# A minibinder at the strand edge of SecB

The target, preprotein translocase subunit SecB from an unclassified Massilimicrobiota: MSDLVFKGFQIKKIDFQFIDEGKDNASIGYKIEKISDYSYELFLELEFIDSDRNDEKILKLCVQISGLFDFVGDDRENLEIEQIEEIVKINGSAILFPYIRALIQNITSYDTSREIIMLPAINITEVIREIDKNNQMHSKEDKID

The starting 67-residue binder: EEFEFVSVRVDGSSIEVTVNGEPVSSAALPRILAELAYALFSSRRGDEDAIEAIERLLAELEEEAEQ

In silico complex, binder last:
Amino acid sequence: MSDLVFKGFQIKKIDFQFIDEGKDNASIGYKIEKISDYSYELFLELEFIDSDRNDEKILKLCVQISGLFDFVGDDRENLEIEQIEEIVKINGSAILFPYIRALIQNITSYDTSREIIMLPAINITEVIREIDKNNQMHSKEDKID
Amino acid sequence: EEFEFVSVRVDGSSIEVTVNGEPVSSAALPRILAELAYALFSSRRGDEDAIEAIERLLAELEEEAEQ
Repeated sequence: MSDLVFKGFQIKKIDFQFIDEGKDNASIGYKIEKISDYSYELFLELEFIDSDRNDEKILKLCVQISGLFDFVGDDRENLEIEQIEEIVKINGSAILFPYIRALIQNITSYDTSREIIMLPAINITEVIREIDKNNQMHSKEDKID
Repeated sequence: EEFEFVSVRVDGSSIEVTVNGEPVSSAALPRILAELAYALFSSRRGDEDAIEAIERLLAELEEEAEQ
């Protein structure tokens, strides 16, 4: 039996600033890094630019977090690296996303001159799966010759 | 090693979604990304034209799923 164990959470970056120019944008990013055979760090990043406010400064907010995950259990040796990475990516992101969502809401709640950014509960695992599908489609098209 | 990104940019009533910098056609746009854009603009009093465009896209995706 093998399990994914969440070992710790880190804030990597909080960048809250007002800028003069920008277009409305939202970006969600992820990255996975192998620390050792069964230990991984999963990063999530959200960037938000709000440029639609009349006579108000444009907010640029970027938050990056990471989670440390260990894959444990006697049966873990039966898994391929790609399977382990998929488990970390999918299950780990479901663990991390509520944290970054809460950070966005908490950070923006302290500025009473602007409305709070309240992200809905987004199915981050479906977002990641769609990114993977899109990458696979592009890889197939690139290998036509 | 490198971040994988999805970005949604709105310019007036125009919506552009990219994955790792490459545009995604509206026909292949995942619903979850359109829902993200909607949440962003509806919660922040975004451009009404952009919100209507996102709502139309979500409605079209719903129709296709029911077929």

The binder's first strand paired with the target backbone from Asp24 to Tyr30. Its helix lay against target Ile28, Pro120, Ile122 and Val127, while its loops reached target Glu130 and Asn135. All structures were computed, and every effect on binding is a prediction drawn from them. Each trial was compared with the parent sequence, the best design up to that point.

## The paired strand and its neighbours

Trial 1 combined Val6Ile and Val19Ala. Val6 had paired with target Ile28 and rested on Ile131, while Val19 touched target Asn134. The edits were predicted to impair binding. Ile6 kept the same partners, but Ala19 hardly reached Asn134, so lost packing may have contributed.

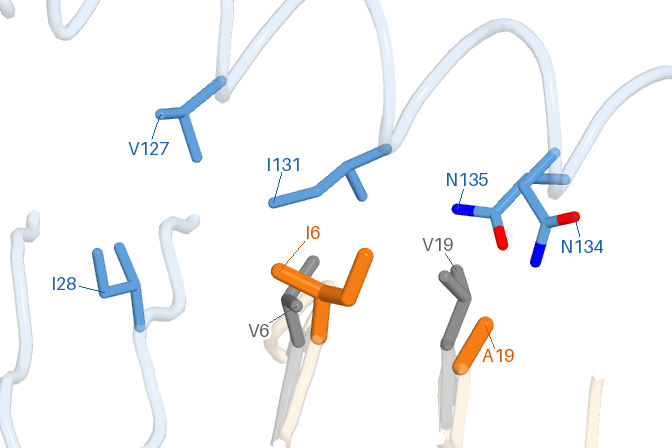
Val6Ile and Val19Ala near target Ile28, Ile131 and Asn134, with old side chains gray, new ones orange and target residues blue. Only one of the repeated predictions is pictured each time, with dashes for its possible hydrogen bonds; the text counts only contacts that most of the models share.

In trial 2, Arg9Leu altered a contact with target Lys23, and Leu36Met one with target Ile28 and Ile122. The prediction was essentially unchanged, and the parent sequence stayed. Leu9 still met Lys23, and Met36 traded Ile122 for Val127, plausibly an even exchange of hydrophobic contacts.

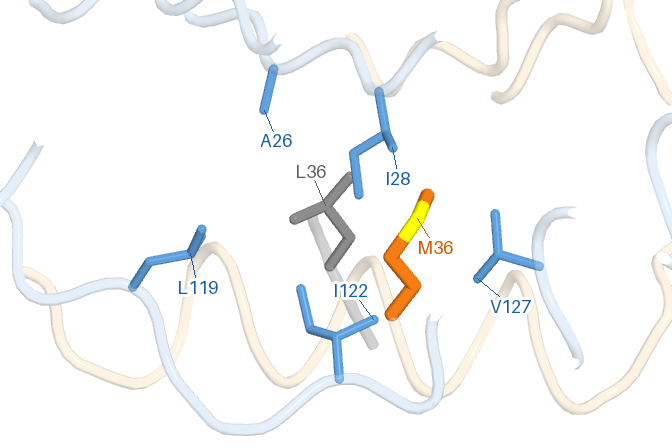
Leu36Met beside target Ile28, Ile122 and Val127.

Trial 3 made Phe3Val and Glu4Thr. Phe3 had spread across target Gly29, Tyr30, Lys31, Phe43, Glu45 and Gln64. Glu4 had paired with target Tyr30 and hydrogen-bonded to Asn135. The modelled interaction got much weaker. The binder could not be placed reliably, leaving its contacts unknown, though losing so broad an aromatic contact was a plausible cause.

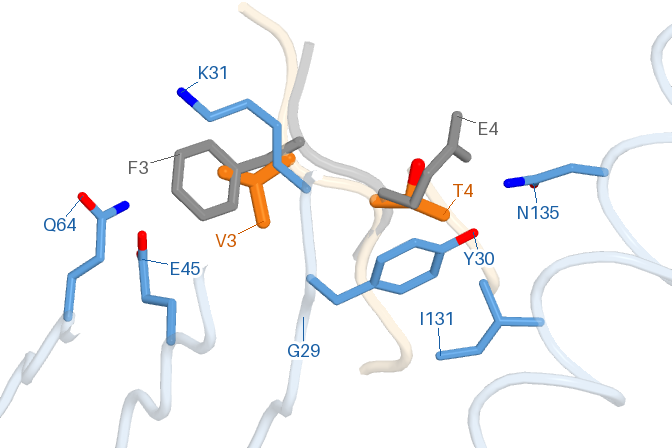
Phe3Val and Glu4Thr near target Tyr30, Lys31, Glu45 and Asn135.

Trial 4 introduced Glu4Gln at that same Tyr30 and Asn135 contact, plus Phe41Tyr, where the ring had leaned on target Asp24. The design came out ahead in the prediction and became the parent sequence. Gln4 preserved its predecessor's contacts, and Tyr41 only grazed Asp24. The contacts did not explain the gain, although shedding a negative charge may have suited this acidic target.

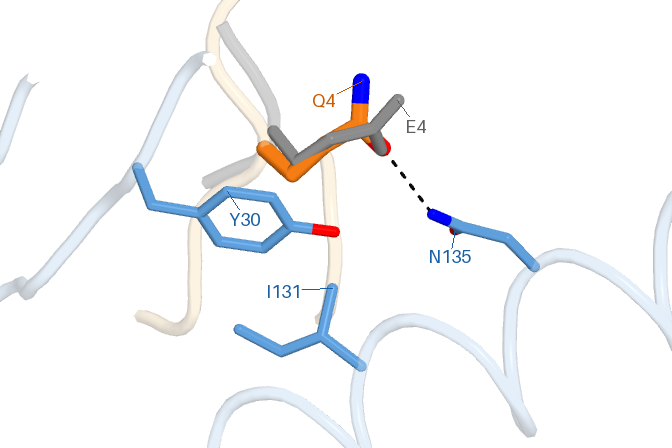
Glu4Gln beside target Tyr30, Ile131 and Asn135.

Trial 5 joined Val6Ile, at target Ile28 and Ile131, with Ser7Val and Asp47Glu. Ser7 had skimmed target residues 25 to 27, and Asp47 had no lasting partner. Predicted binding fell sharply. Val7 packed against target Asn25 and Ser27 and Glu47 stayed free, but binder Leu36 and Ala39 lost target Ile122. The larger strand residues may have displaced the helix.

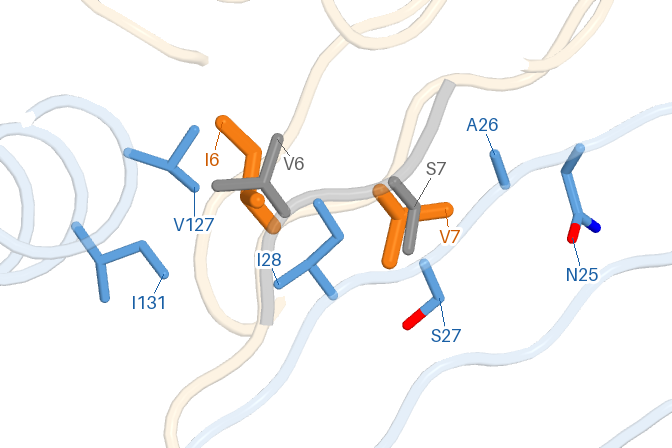
Val6Ile and Ser7Val near target Asn25, Ser27, Ile28 and Ile131.

## The helix face and flanking contacts

Trial 6 comprised Ser7Met, on the lightly engaged strand position, Ala39Lys and Ser43Trp. Ala39 had touched target Pro120 and Ile122, and Ser43 target Leu119. This variant came out behind in the prediction. Met7 met target Asn25 and Ser27, while Lys39 and Trp43 hydrogen-bonded to the target backbone at Ala121 and Met118. However, Lys39 no longer touched Ile122, and binder Leu40 left target Phe48, suggesting that the added bulk disturbed hydrophobic packing.

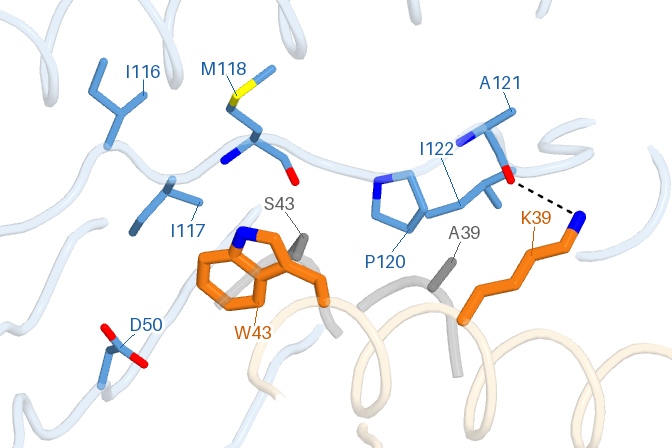
Ser43Trp and Ala39Lys near target Met118, Pro120, Ala121 and Ile122.

Trial 7 brought together Glu2Ser, Val6Thr and Glu22Phe. Glu2 had brushed target Tyr30 and Lys31, Val6 had packed against target Ile131, and Glu22 had scarcely reached target His138. The edits were predicted to impair binding severely. Ser2 remained peripheral, Phe22 gained His138 packing and Thr6 kept valine's contacts, but the helix lost contacts with target Ile122, Val127 and Glu130. A hydroxyl beside hydrophobic Ile131 may have been costly.

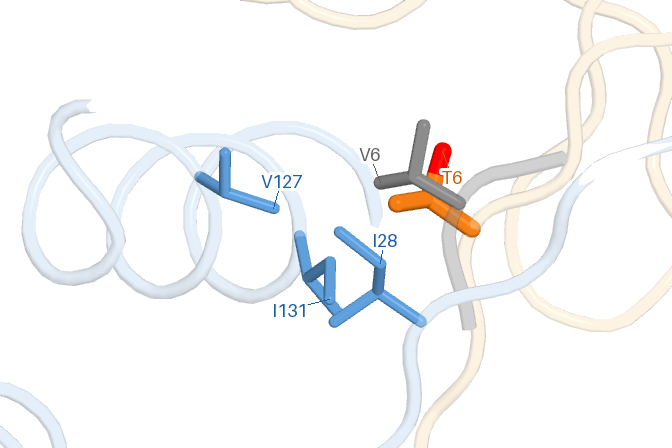
Val6Thr beside target Ile28, Val127 and Ile131.

In trial 8, Glu1Asp shortened a residue loosely adjoining target residues 31 to 33, and Ile32Leu reshaped one lying on target Glu126, Val127 and Glu130. The modelled interaction got weaker. Asp1 stayed marginal, and Leu32 retained only Glu130, suggesting that isoleucine's branching fitted this helical surface better.

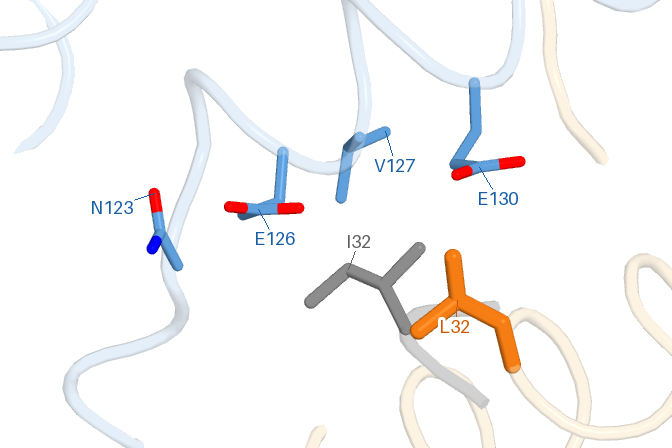
Ile32Leu against target Glu126, Val127 and Glu130.

Trial 9 paired Phe5Tyr with Glu22Gln. Phe5 had covered target Ile28, Gly29 and Glu45, while Glu22 barely met target His138. Predicted binding held level, so neither edit was kept. Tyr5 gained a hydrogen bond to Glu45 but lost Ile28, changes that may have cancelled. Gln22 found no stable partner.

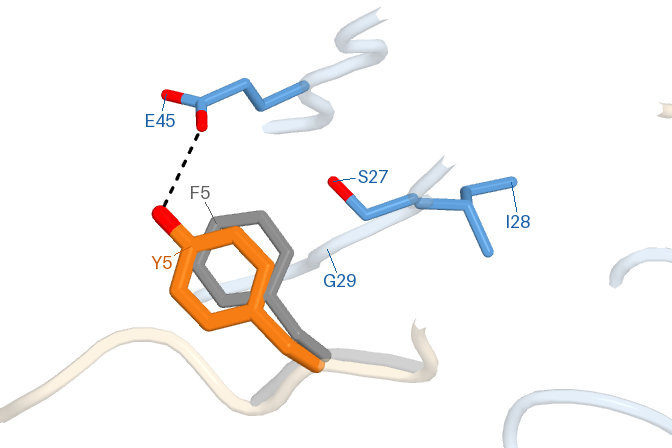
Phe5Tyr beside target Ile28, Gly29 and Glu45.

## The loops and the ends of the strand

Trial 10 made Glu22Arg, near target His138, along with Ser25Pro and Arg45Pro. Ser25 had no regular target contact, and Arg45 had rested on target Glu115. The edits were predicted to improve binding, and all three entered the parent sequence. Arg22 hydrogen-bonded to target Asn134, Asn135 and His138, while Pro25 stayed clear and Pro45 kept Glu115. Arginine's reach and hydrogen-bond donors offered a likely explanation, though the prolines may also have stiffened their loops.

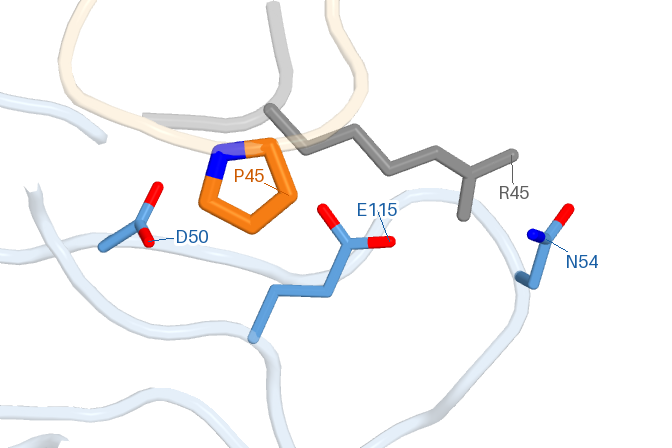
Arg45Pro near target Asp50, Asn54 and Glu115.

Trial 11 tested Val8Ala and Pro30Ala. Val8 had paired with the backbone of target Ala26, and Pro30 had packed against target Glu130. The variant fell far behind in the prediction. Ala8 maintained the pairing, but Ala30 lost Glu130, and binder Val19 left target Ile131. Smaller side chains and a looser loop may both have undermined the fit.

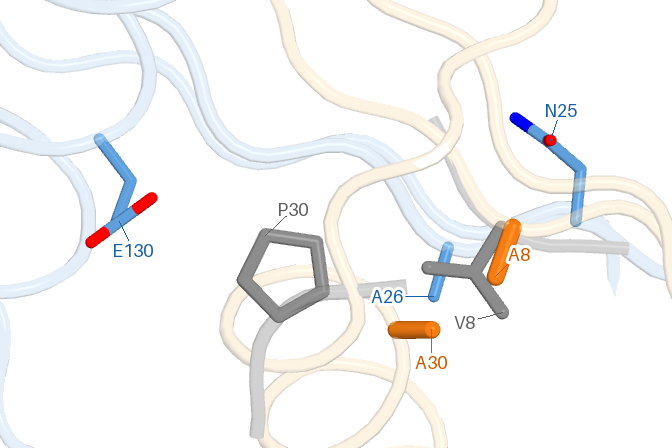
Val8Ala and Pro30Ala near target Asn25, Ala26 and Glu130.

In trial 12, Phe3Glu replaced the ring spanning the target patch around Tyr30 and Phe43, and Pro45Lys changed the contact with target Glu115. The modelled interaction weakened greatly. Glu3 packed only against target Lys31 and sat near the like-charged target Glu45, while binder Lys45 lost Glu115. Together with trial 3, this suggested a need for the aromatic ring, although neither trial isolated it.

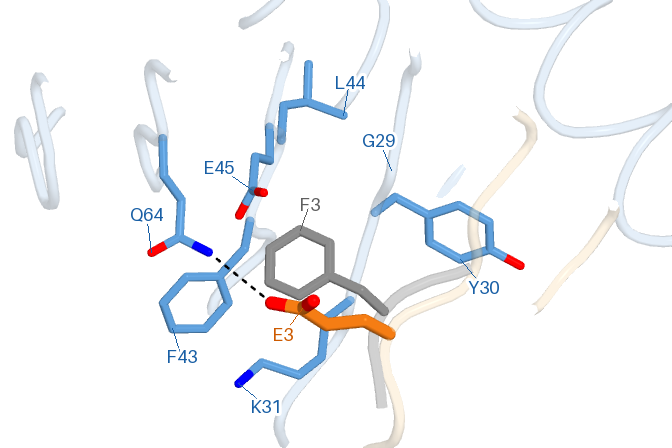
Phe3Glu among target Tyr30, Lys31, Phe43 and Glu45.

## The helix and the amino terminus

Trial 13 combined Glu1Asp, Leu36Trp and Ser43Asn. Glu1 had touched target Lys31 and Ile32, near Glu85. Leu36 had bridged target Ile28, Ile122 and Val127, and Ser43 had formed a backbone hydrogen bond with target Met118. The prediction was for weaker binding. Asp1 and Asn43 made only faint contact. Trp36 added target Ala26, Leu119 and Pro120 but lost Val127, so its broader reach may have come with a poorer fit.

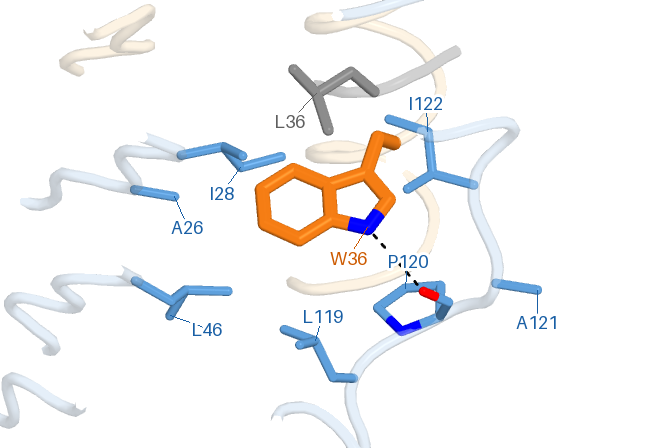
Leu36Trp among target Ala26, Ile28, Leu119, Pro120 and Ile122.

Trial 14 applied Pro30Leu at target Glu130 and Leu36Met at the same hydrophobic bridge. It came out far behind in the prediction. Leu30 lost Glu130, and Met36 lost target Val127. Since Met36 had appeared harmless in trial 2, albeit in another background, removing the proline was the likelier cause.

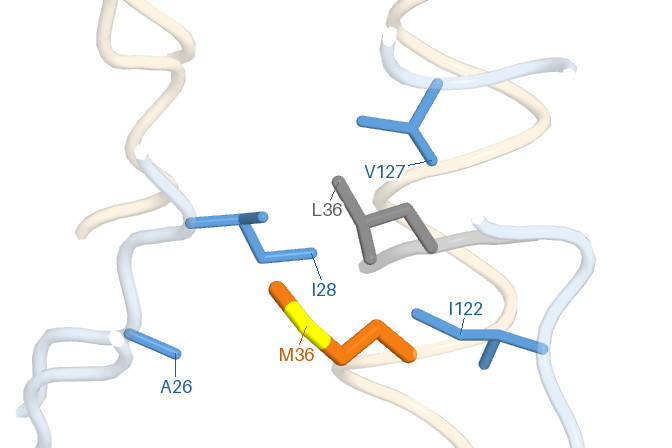
Leu36Met near target Ala26, Ile28, Ile122 and Val127.

Trial 15 made Glu1His and Glu2Asp, both at residues bordering target Lys31, and Leu36Tyr in the hydrophobic bridge. These edits were predicted to impair binding. His1 and Asp2 scarcely engaged the target. Tyr36 kept target Ile28 and Ile122 but not Val127, and binder Ala39 lost Ile122, perhaps because the ring crowded the helix.

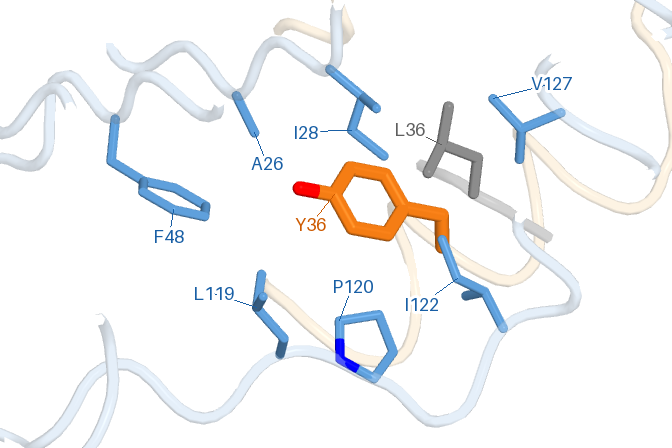
Leu36Tyr among target Ile28, Pro120, Ile122 and Val127.

Trial 16 introduced Glu1Ser and Ser43Gln. Glu1 had lain on target Lys31 and Ile32 near the like-charged Glu85, and Ser43 had contacted target Met118 and Leu119. The modelled interaction got stronger, making this the parent sequence. Ser1 hydrogen-bonded to the backbone of target Ile32, whereas Gln43 barely met Met118. Binder Val10 paired with target Asp24, and binder Asp11 formed a salt bridge with target Lys23. Reduced repulsion and better attachment at both ends of the strand may have accounted for the gain.

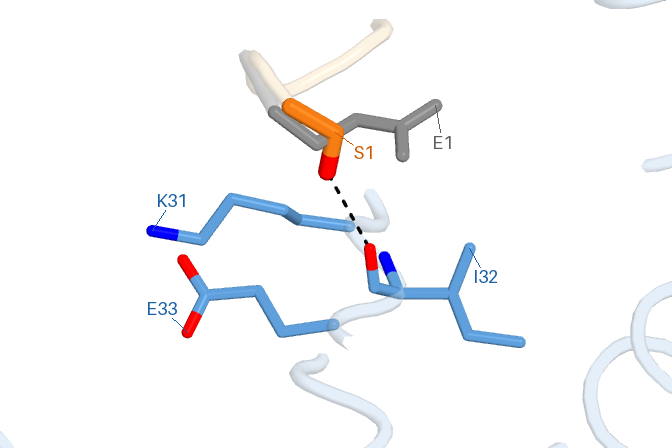
Glu1Ser beside target Lys31, Ile32 and Glu33.

Trial 17 combined Ile32Met, Leu40Ile and Tyr41Lys. Ile32 had covered target Glu126, Val127 and Glu130. Leu40 and Tyr41 both touched target Ala26, and Tyr41 by then hydrogen-bonded to the target backbone at residues 24 to 26. Predicted binding dropped steeply. Met32 shifted toward target Ile122 and Asn123, Ile40 kept Ala26, and Lys41 exchanged the backbone bonds for a salt bridge with target Asp24. Binder Leu36 also lost target Ile122 and Val127, suggesting a poorly seated helix.

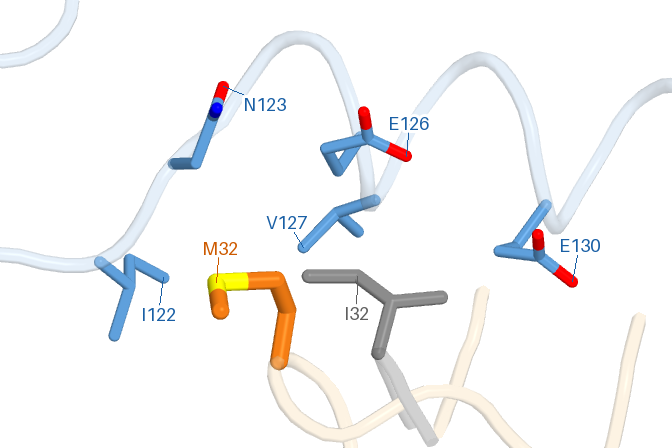
Ile32Met near target Ile122, Asn123, Glu126, Val127 and Glu130.

## The interface as a whole

The best design came from trial 16: SEFQFVSVRVDGSSIEVTVNGRPVPSAALPRILAELAYALYSQRPGDEDAIEAIERLLAELEEEAEQ

It carried Glu1Ser, Glu4Gln, Glu22Arg, Ser25Pro, Phe41Tyr, Ser43Gln and Arg45Pro. Its interface was modelled with confidence, and it came out far ahead of the start in the prediction.

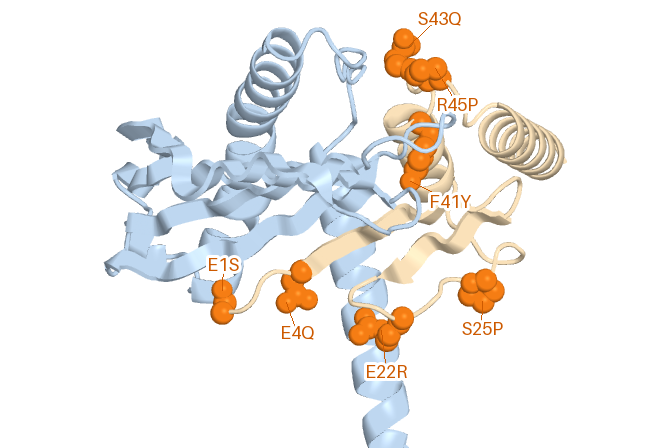
The final complex, with the target pale blue, the binder pale orange and side chains differing from the start as orange spheres.

Because edits came in groups, preferences at single positions remained inferences. The predictions favored a strand paired through binder residues 4, 6, 8 and 10, with aromatic Phe3 on the target's sheet and compact valines at 6 and 8. On the binder's helical side, they favored Pro30 against target Glu130, and aliphatic Ile32, Leu36 and Ala39 over the surface formed by target Pro120, Ile122 and Val127. Around the rim, they favored hydrogen-bonding side chains: uncharged Ser1, Gln4 and Tyr41, and a long Arg22 reaching target Asn134 and Asn135. They disfavored designs that replaced binder Phe3, Val6, Pro30 or Ile32, enlarged Ser7, or put a large ring at position 36, even when those designs gained new contacts.